The binder, an antibody Fv, covered a patch of a Fusobacteriaceae 8-oxo-dGTP diphosphatase where two loops, both carrying lysines and aromatic residues, lay beside hydrophobic strand residues near the N-terminus.

Target sequence: MKKVIEVVGAILENSNGEIFCAMRPEGKTFPGMWEFPGGKIEHNEEPEKALEREILEELNIYIRTGELFDEVEKEYEKFIINLLCYRCTILDFSGFKLLEHQDFKWVKKEELKNLNWVPTDIPTVDKLMNSL

Starting design: VH: EVQLQQSGPELVKPGASVKISCKASGYTFTKHDLNWVKQSPEKSLEWIGEMDPEDGDTTYNQNFKAKATLTVDQSSSTAYMQLKSLTSEDSAVYYCAREFDDPGDYLVTALDVWGTGTTVTVSS VL: DIQMTQSPASLSASVGATVTITCRTSENVFNQLAWYQQRQGKSPQLLVYAARNLLDGVPSRFSGSGSGTQYSLKINSLQSEDVARYYCQHTGFYPSTFGGGTQLEIK

This is the structural model for those sequences.
């Protein structure tokens, strides 16, 4: 049976209704592809806390985790990713810095599919586009 | 120090079986998958399979499904590979190897620690 | 199965030279590629993971590059201790496969 990896992702929306999208760096797997920022839930860590930690580590901003927006199970050949995507409130954006990603965009929901997404994130992208 | 200590060399007759051990130390045994690799006398490397030491779940290369059986003893932090129905083509060096755990990229797989190797010689 | 074509099969160069070993995959492996060094009589050792990342403790004269279906290992300022056999491996698909290897010698 395949190993299951528990992962959280952030749906960050600005006042214009645009979604924060981040590009994976050339030094990671699936380089140059787009994703929602987030990461692996650590042992004994609550999903909301994992997400707030990952966003601080990756973007140097403070958020509050809101409602679960989507839960996706994506099967890769060697493992399964269980992705929990949460709507988030941005508490403080003033320190924003790309610490791990190579690029970012604020993208209108109807334009999200114009990006080359990591396969795990595609179902959530589709759901966001259908929720206009 | 992370180490994978393998059992010593085996000289066996055709048709026999051999069981190779791989004892792990210096890390939490159940947190890393173990792989097995065959190195032929011609130095080619062939992936045999991998096993999750936490639950014993195993994935085999189809070419080795009838040849190899992977097992684990958690209490001794030891993985085993049994090779059966040996022929001269099974003469090789066999390695166990640990999968790398990169906290920054959970999609990474690589073999960061290799065992000491076990030479199996099948006499003709 | 993903096929791995590693070249050259053997390579001879002087101390101080720069050498490049290439690995071509039959399909995009999305940087799920590793490089190993095996010195005579020793077990393989990981040099590079995820195409470009040097494992801690590996000398900085080694570097990995490439993407998609073509990857390279480069050794700058070749040292006598770099005499070894080198392998690439794709790691994200079953069965995992290795390149045929490259034997590096000092002239």
């Amino acid at each position: 049976m395949k190993k299951v990896i528990e992962v959280v992702g952030a749906i960050l929306e600005n006042s214009n209704g645009e979604i924060f999208c981040a590009m994976r760096p050339e030094g990671k797997t699936f380089p140059g592809m787009w994703e929602f920022p987030g990461g692996k839930i650590e042992h004994n860590e609550e999903p909301e806390k994992a997400l707030e930690r990952e966003i601080l580590e990756e973007l140097n901003i403070y958020i509050r985790t809101g409602e679960l927006f989507d839960e996706v199970e994506k099967e890769y050949e060697k493992f399964i990713i269980n992705l929990l995507c949460y709507r988030c409130t941005i508490l403080d954006f003033s320190g924003f810095k790309l610490l791990e990603h190579q690029d970012f965009k604020w993208v209108k929901k109807e334009e999200l599919k114009n990006l080359n997404w990591v396969p795990t994130d595609i179902p959530t992208v589709d759901k966001l586009m259908n929720s206009l | 120090e992370v180490q994978l200590q393998q059992s010593g060399p085996e000289l066996v007759k055709p048709g026999a079986s051999v069981k190779i051990s791989c004892k792990a130390s210096g890390y939490t045994f159940t947190k890393h998958d173990l792989n097995w690799v065959k190195q032929s006398p011609e130095k080619s490397l062939e992936w045999i399979g991998e096993m999750d030491p936490e639950d014993g779940d195993t994935t085999y290369n189809q070419n080795f499904k009838a040849k190899a059986t992977l097992t684990v003893d958690q209490s001794s932090s030891t993985a085993y590979m049994q090779l059966k129905s040996l022929t001269s083509e099974d003469s090789a060096v066999y390695y166990c190897a640990r999968e790398f755990d990169d906290p920054g990229d959970y999609l990474v797989t690589a073999l960061d620690v290799w065992g000491t190797g076990t030479t199996v010689t099948v006499s003709s | 199965d993903i096929q791995m074509t590693q070249s050259p099969a053997s390579l001879s160069a002087s101390v101080g030279a720069t050498v490049t070993i290439t690995c071509r995959t039959s399909e995009n492996v999305f940087n799920q590629l590793a490089w190993y060094q095996q010195r005579q009589g020793k077990s393989p050792q990981l040099l590079v993971y995820a195409a470009r990342n040097l494992l801690d403790g590996v000398p900085s004269r080694f570097s990995g590059s490439g993407s998609g279906t073509q990857y390279s290992l480069k050794i700058n300022s070749l040292q006598s201790e770099d005499v070894a056999r080198y392998y690439c491996q794709h790691t994200g698909f079953y069965p995992s496969t290795f390149g045929g290897g490259t034997q590096l010698e000092i002239k």

All structures and binding effects here were computed, and would need testing by experiment. Numbering runs sequentially along each chain. Binder residues are marked VH or VL, and unmarked residues belong to the target.

At the start, CDR-H3 reached Arg24 with VH Asp105 and the hydrophobic residues with VH Tyr106 and Leu107. The light chain lay along Glu26 to Pro31 and against Glu77 and Lys78. Each step altered the best design so far, the parent.

## Step 1: VH 103 and 107, VL 53

VH Pro103Glu, VH Leu107Pro and VL Asn53Arg were together predicted to be very helpful, and became part of the parent. The pose shifted. VH Glu103 made a backbone hydrogen bond to Lys40 where proline had no steady contact. VH Pro107 kept Phe79 but exchanged Phe30 and Ile81 for Ile5, while VL Arg53 lost the asparagine's bond to Gly27. The prolines may have reshaped CDR-H3 by their change of position, though no single change could be credited.

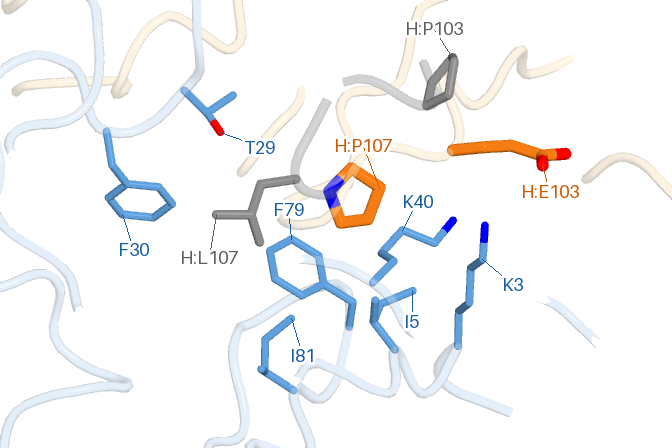
VH Leu107Pro and Pro103Glu near Ile5, Lys40 and Phe79, with old side chains gray, new ones orange and target residues blue. The close-ups each come from a single predicted structure, whose polar contacts are dashed; only those that persist from model to model count as bonds in the text.

## Step 2: VH 106 and 109

VH Tyr106Gln with VH Thr109Arg was predicted to be severely harmful, and no reliable pose emerged. In the parent, the tyrosine lay against Arg24, Phe30, Tyr76, Phe79, Ile81 and Val118 and hydrogen-bonded to Thr120, while the threonine bonded to Lys78. Glutamine probably could not fill the ring's pocket, and arginine may have been repelled by the lysine.

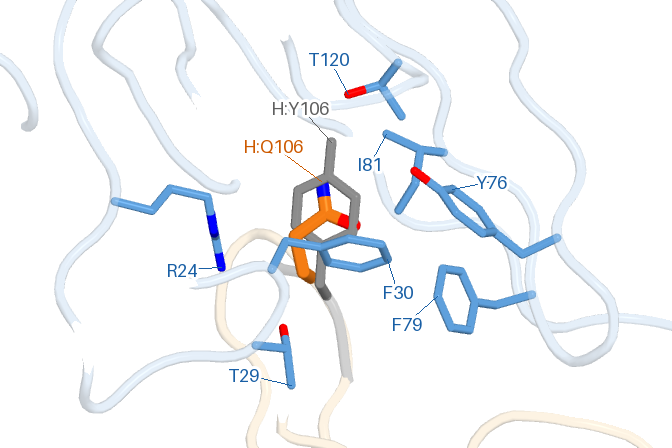
VH Tyr106Gln among Phe30, Tyr76, Phe79 and Thr120.

## Step 3: VH 104 and 107

The prediction for VH Gly104Ile and VH Pro107Leu was strongly harmful. The restored leucine packed against Phe30, Tyr76, Phe79 and Ile81, but VH Ile104 only grazed Lys28, the pose moved, and VH Glu103 lost its bond to Lys40. The loop's shape may have depended on the glycine, the proline or both.

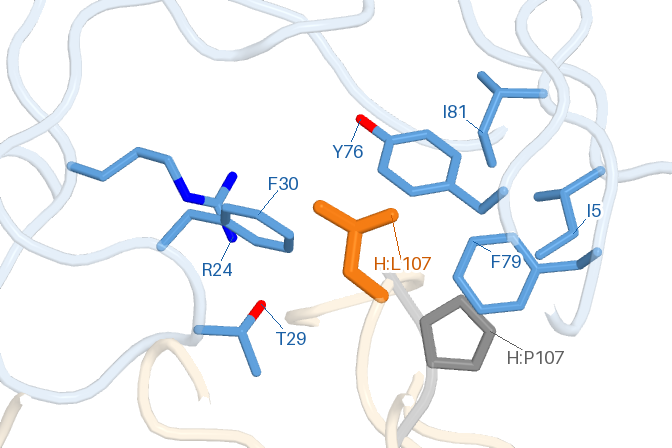
VH Pro107Leu beside Ile5, Phe30, Phe79 and Ile81.

## Step 4: VH 104, VL 30

VH Gly104Ser and VL Phe30His were predicted to be harmful. The serine, like the glycine, hardly met the target. The histidine kept the backbone bond and packing with the target's Phe30 but lost Met33, suggesting that a smaller, more polar ring suited this greasy spot less well.

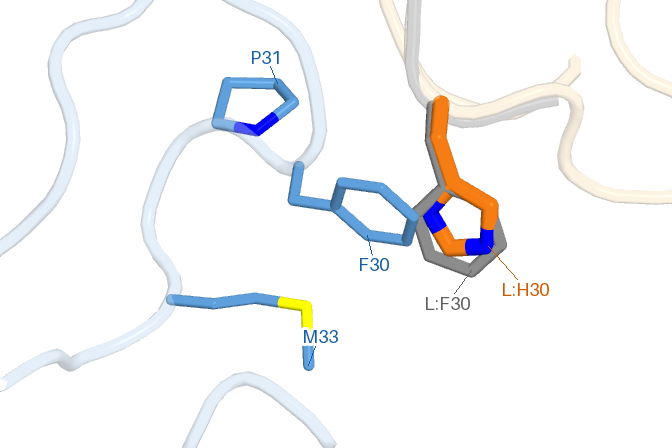
VL Phe30His next to the target's Phe30, Pro31 and Met33.

## Step 5: VL 32 and 91

Pairing VL Gln32Arg with VL Thr91Gln was also predicted to be harmful. Arginine added packing on Thr29 and Phe79, but the backbone bond from VL 91 to Lys78 disappeared, as did that between VL Phe30 and the target's Phe30. The longer side chains perhaps pushed the backbones out of register.

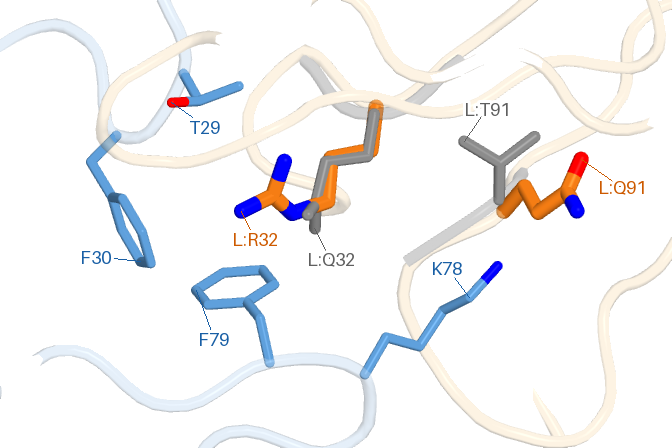
VL Gln32Arg and Thr91Gln near Thr29, Lys78 and Phe79.

## Step 6: VH 104 and 106

VH Gly104Asp plus VH Tyr106Phe came out as harmful in the prediction. The aspartate gained a backbone bond to Lys28. Phenylalanine stayed against Phe30, Phe79, Ile81 and Val118 but lost Arg24, Tyr76 and the bonds to Thr29 and Thr120. The missing hydroxyl was a plausible cause, as was replacing the glycine.

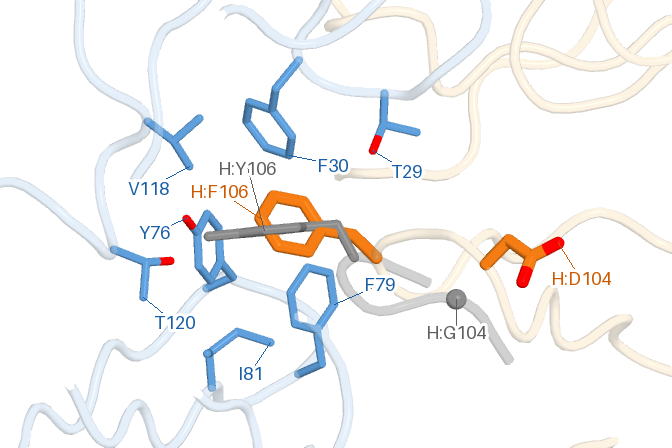
VH Tyr106Phe and Gly104Asp with Phe30, Phe79, Ile81 and Thr120.

## Step 7: VH 101, VL 92

VH Asp101Thr and VL Gly92Trp were predicted to be helpful, and both were carried forward. Where glycine had only brushed Glu77 and Lys78, tryptophan packed against Thr29, Phe30, Tyr76 and Phe79. VH 101 gave up its salt bridge to Lys3, but VH Glu103 now paired with both Lys3 and Lys40. The new aromatic packing probably helped offset the loss of salt bridges from VH Glu50 and Glu99 to Lys78.

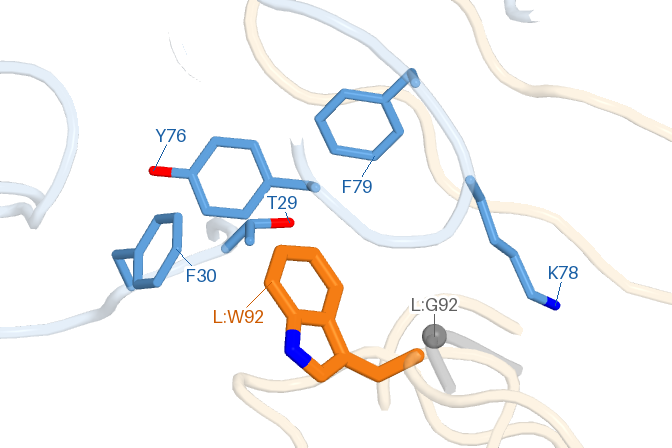
VL Gly92Trp against Thr29, Phe30, Tyr76 and Phe79.

## Step 8: VH 55, VL 30 and 93

A harmful effect was predicted for VH Asp55Glu, VL Phe30Leu and VL Phe93Asp. VH 55 lost a marginal touch on Met1, and the leucine held the target's Phe30 without reaching Met33. VL Asp93 still lay against Glu77, now bringing two negative charges together, which likely added to the cost.

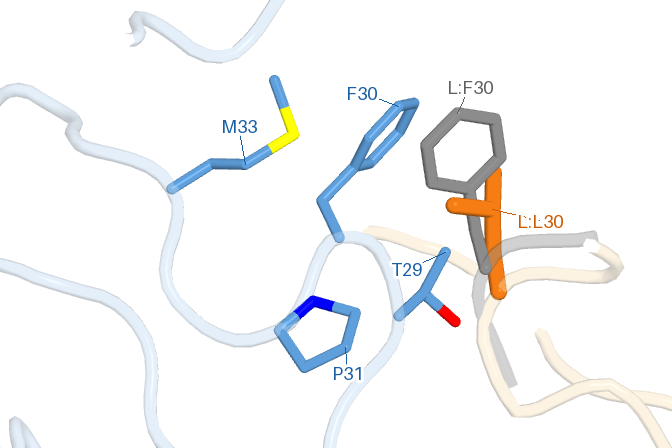
VL Phe30Leu beside the target's Phe30 and Met33.

## Step 9: VH 106 and 107, VL 30

VH Tyr106Asp, VH Pro107Phe and VL Phe30Val were predicted to be very harmful. The aspartate sat by Lys28 and Thr29, outside the tyrosine's hydrophobic pocket, where burying a charge would be costly. VH Phe107 merely repeated the proline's contacts with Ile5 and Phe79, and VL Val30 lost Met33.

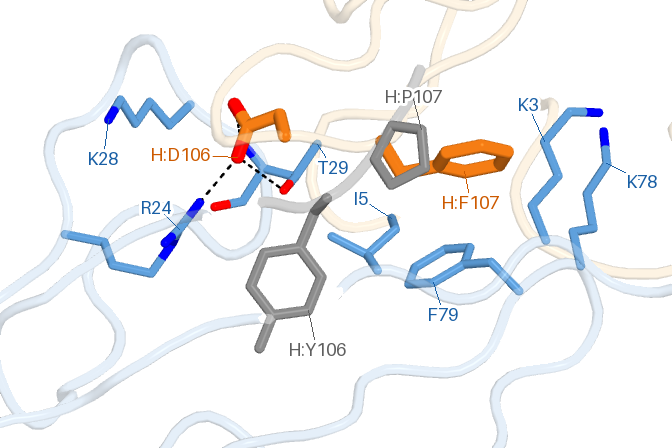
VH Tyr106Asp and Pro107Phe near Ile5, Lys28, Thr29 and Phe79.

## Step 10: VH 101, VL 31

For VH Thr101Glu with VL Asn31Val, the predicted effect was harmful. The glutamate formed a salt bridge to Lys3, but VH Glu103 lost its own, so one pairing simply replaced another. Valine kept the packing on Pro31 but had no amide to bond with the backbone of Glu26 and Lys28, the likelier source of the loss.

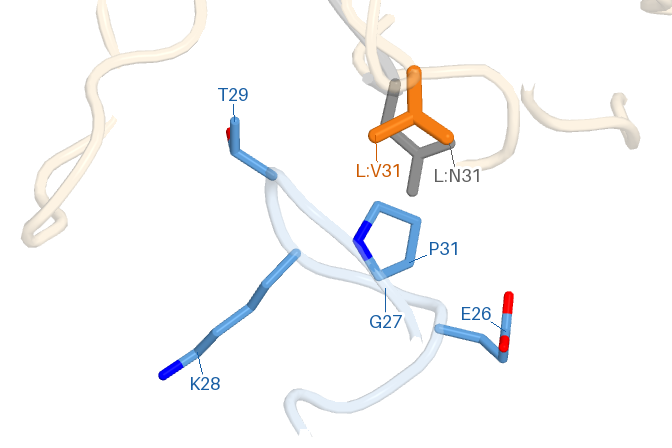
VL Asn31Val alongside Glu26, Lys28 and Pro31.

## Step 11: VL 52 and 94

VL Arg52Asn and VL Tyr94His were predicted to be harmful. The shorter asparagine no longer packed on Gly27. Histidine still covered Glu77 and Lys78 but dropped the backbone bond to Glu77. VL Trp92 also lost Thr29 and Phe79, and VL Asn31 its bond to Lys28, suggesting a looser light-chain fit.

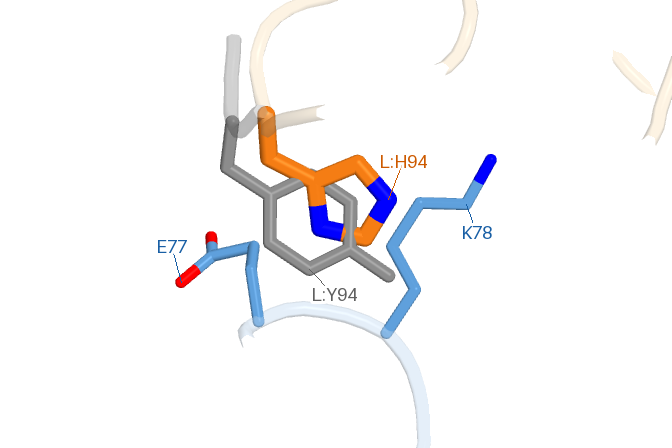
VL Tyr94His against Glu77 and Lys78.

## Step 12: VH 106, VL 31

Combining VH Tyr106Ser and VL Asn31Tyr was predicted to be highly harmful. The complex could not be modelled with confidence, so there were no new contacts to read. Serine would presumably leave the pocket largely empty, while a bulky ring replaced the amide that had held the Glu26 and Lys28 backbone.

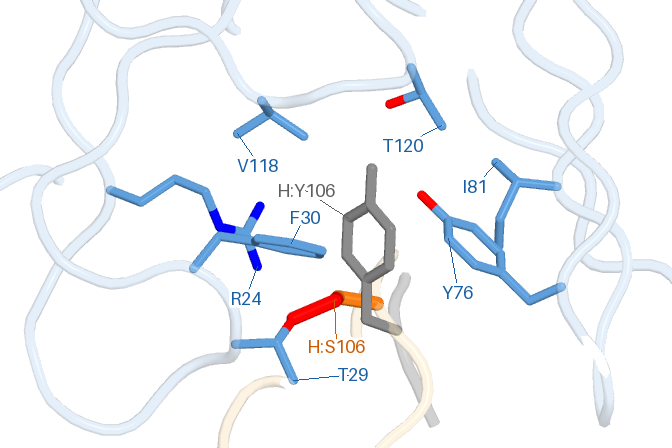
VH Tyr106Ser with Arg24, Phe30, Tyr76 and Thr120.

## Step 13: VH 101 and 106

VH Thr101Val and VH Tyr106Glu were predicted to be very harmful. Valine added packing on Lys3, but the glutamate touched only Lys28, giving up all the tyrosine's contacts. A salt bridge from VH Glu99 to Lys78 returned, apparently too little to pay for the vacated pocket.

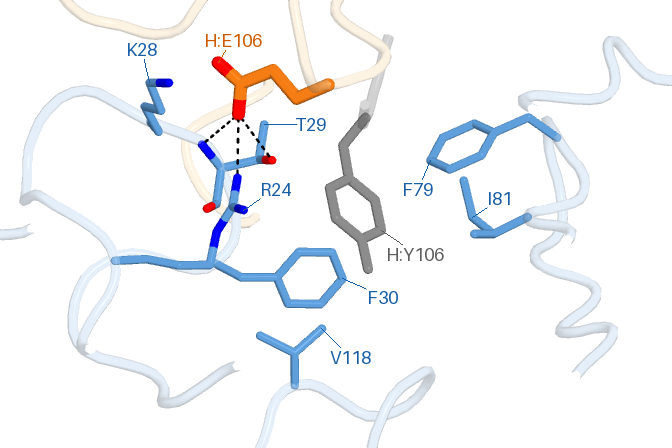
VH Tyr106Glu near Lys28, Phe30 and Phe79.

## Step 14: VH 106 and 107

VH Tyr106Asp and VH Pro107Phe, this time with VL Phe30 intact, were again predicted to be severely harmful. VH Phe107 took over much of the tyrosine's site, including Phe30, Tyr76, Phe79 and Ile81, while the aspartate lay against Ile5 and Lys40. VH Glu103 lost both salt bridges, so filling the pocket from the neighboring position seemed to distort the loop.

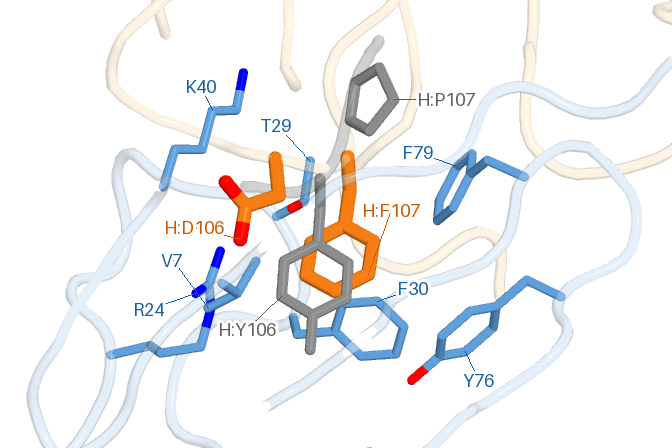
VH Tyr106Asp and Pro107Phe among Phe30, Lys40, Tyr76 and Phe79.

## Step 15: VH 106, VL 31

A strongly harmful effect was predicted for VH Tyr106Trp with VL Asn31Thr. Tryptophan kept Thr29, Phe30, Tyr76 and Ile81 but lost Arg24, Phe79, Val118 and the Thr120 bond, so a larger ring appeared to fit less well. Threonine, like valine earlier, retained Pro31 without the asparagine's two backbone bonds.

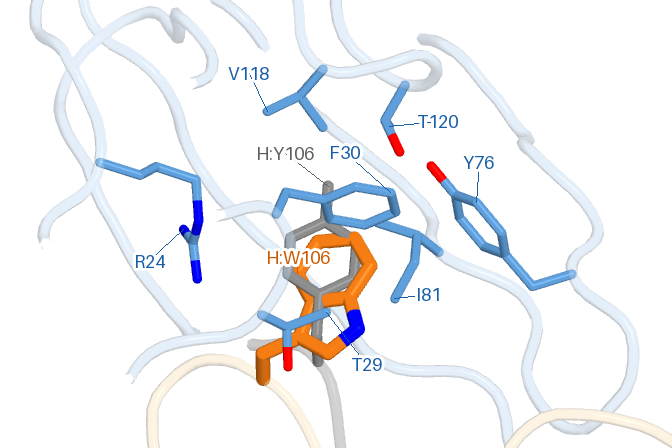
VH Tyr106Trp with Phe30, Tyr76, Ile81 and Thr120.

## Step 16: VH 101 and 106

VH Thr101Asp and VH Tyr106Glu were predicted to be very harmful. VH Asp101 paired with Lys3, and VH Glu106 paired with Arg24 and bonded to Thr29. Meanwhile VH Glu103 lost both lysines and VH Asp105 lost Arg24. The new acids mostly took partners from existing ones, and the hydrophobic contacts of the tyrosine were gone.

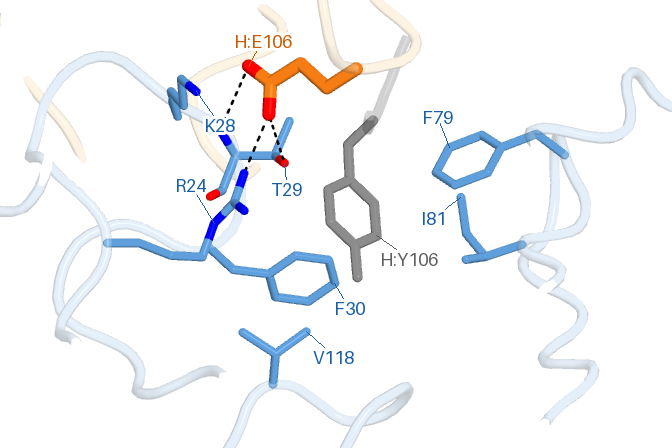
VH Tyr106Glu near Arg24, Lys28 and Thr29.

## Step 17: VL 93 and 96

VL Phe93Leu and VL Ser96Pro were predicted to be helpful, and were kept. Leucine packed on Glu77 as phenylalanine had, and neither residue at VL 96 made steady contact. VH Thr109 regained its bond to Lys78, while VL Trp92 lost Thr29. These contacts hardly explained the gain, though proline may have stiffened CDR-L3.

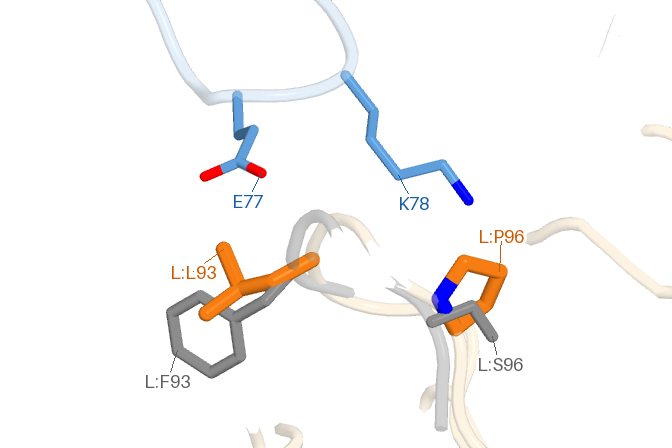
VL Phe93Leu and Ser96Pro near Glu77 and Lys78.

## The final design

The best design came from step 17 and carried VH Asp101Thr, Pro103Glu and Leu107Pro with VL Asn53Arg, Gly92Trp, Phe93Leu and Ser96Pro. It was predicted to be far better than the start, with a confidently modelled interface.

Final sequence: VH: EVQLQQSGPELVKPGASVKISCKASGYTFTKHDLNWVKQSPEKSLEWIGEMDPEDGDTTYNQNFKAKATLTVDQSSSTAYMQLKSLTSEDSAVYYCAREFTDEGDYPVTALDVWGTGTTVTVSS VL: DIQMTQSPASLSASVGATVTITCRTSENVFNQLAWYQQRQGKSPQLLVYAARRLLDGVPSRFSGSGSGTQYSLKINSLQSEDVARYYCQHTWLYPPTFGGGTQLEIK

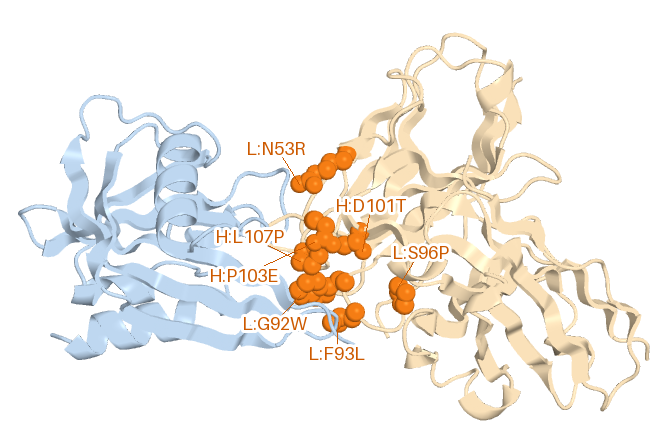
The final complex, with the target pale blue, the binder pale orange and side chains differing from the start as orange spheres.

## What this target wants

The predictions favored covering the target's Phe30, Tyr76 and Phe79 with two aromatics: tryptophan at VL 92, and tyrosine at VH 106, which also reached Ile81 and bonded to Thr120. Every design replacing that tyrosine fared worse, though always alongside other changes. Around it, they favored glycine at VH 104, proline at VH 107, and acids at VH 103 for Lys3 and Lys40 and at VH 105 for Arg24.

In the light chain, the favored designs had phenylalanine at VL 30 against the target's Phe30, asparagine at VL 31 for the loop backbone, and VL Thr91, Leu93 and Tyr94 along Glu77 and Lys78, with proline at VL 96. The predictions argued against small or charged residues in the tyrosine's pocket, an acid beside Glu77, extra acids competing for the same basic residues, and trading backbone hydrogen bonds for side-chain bulk.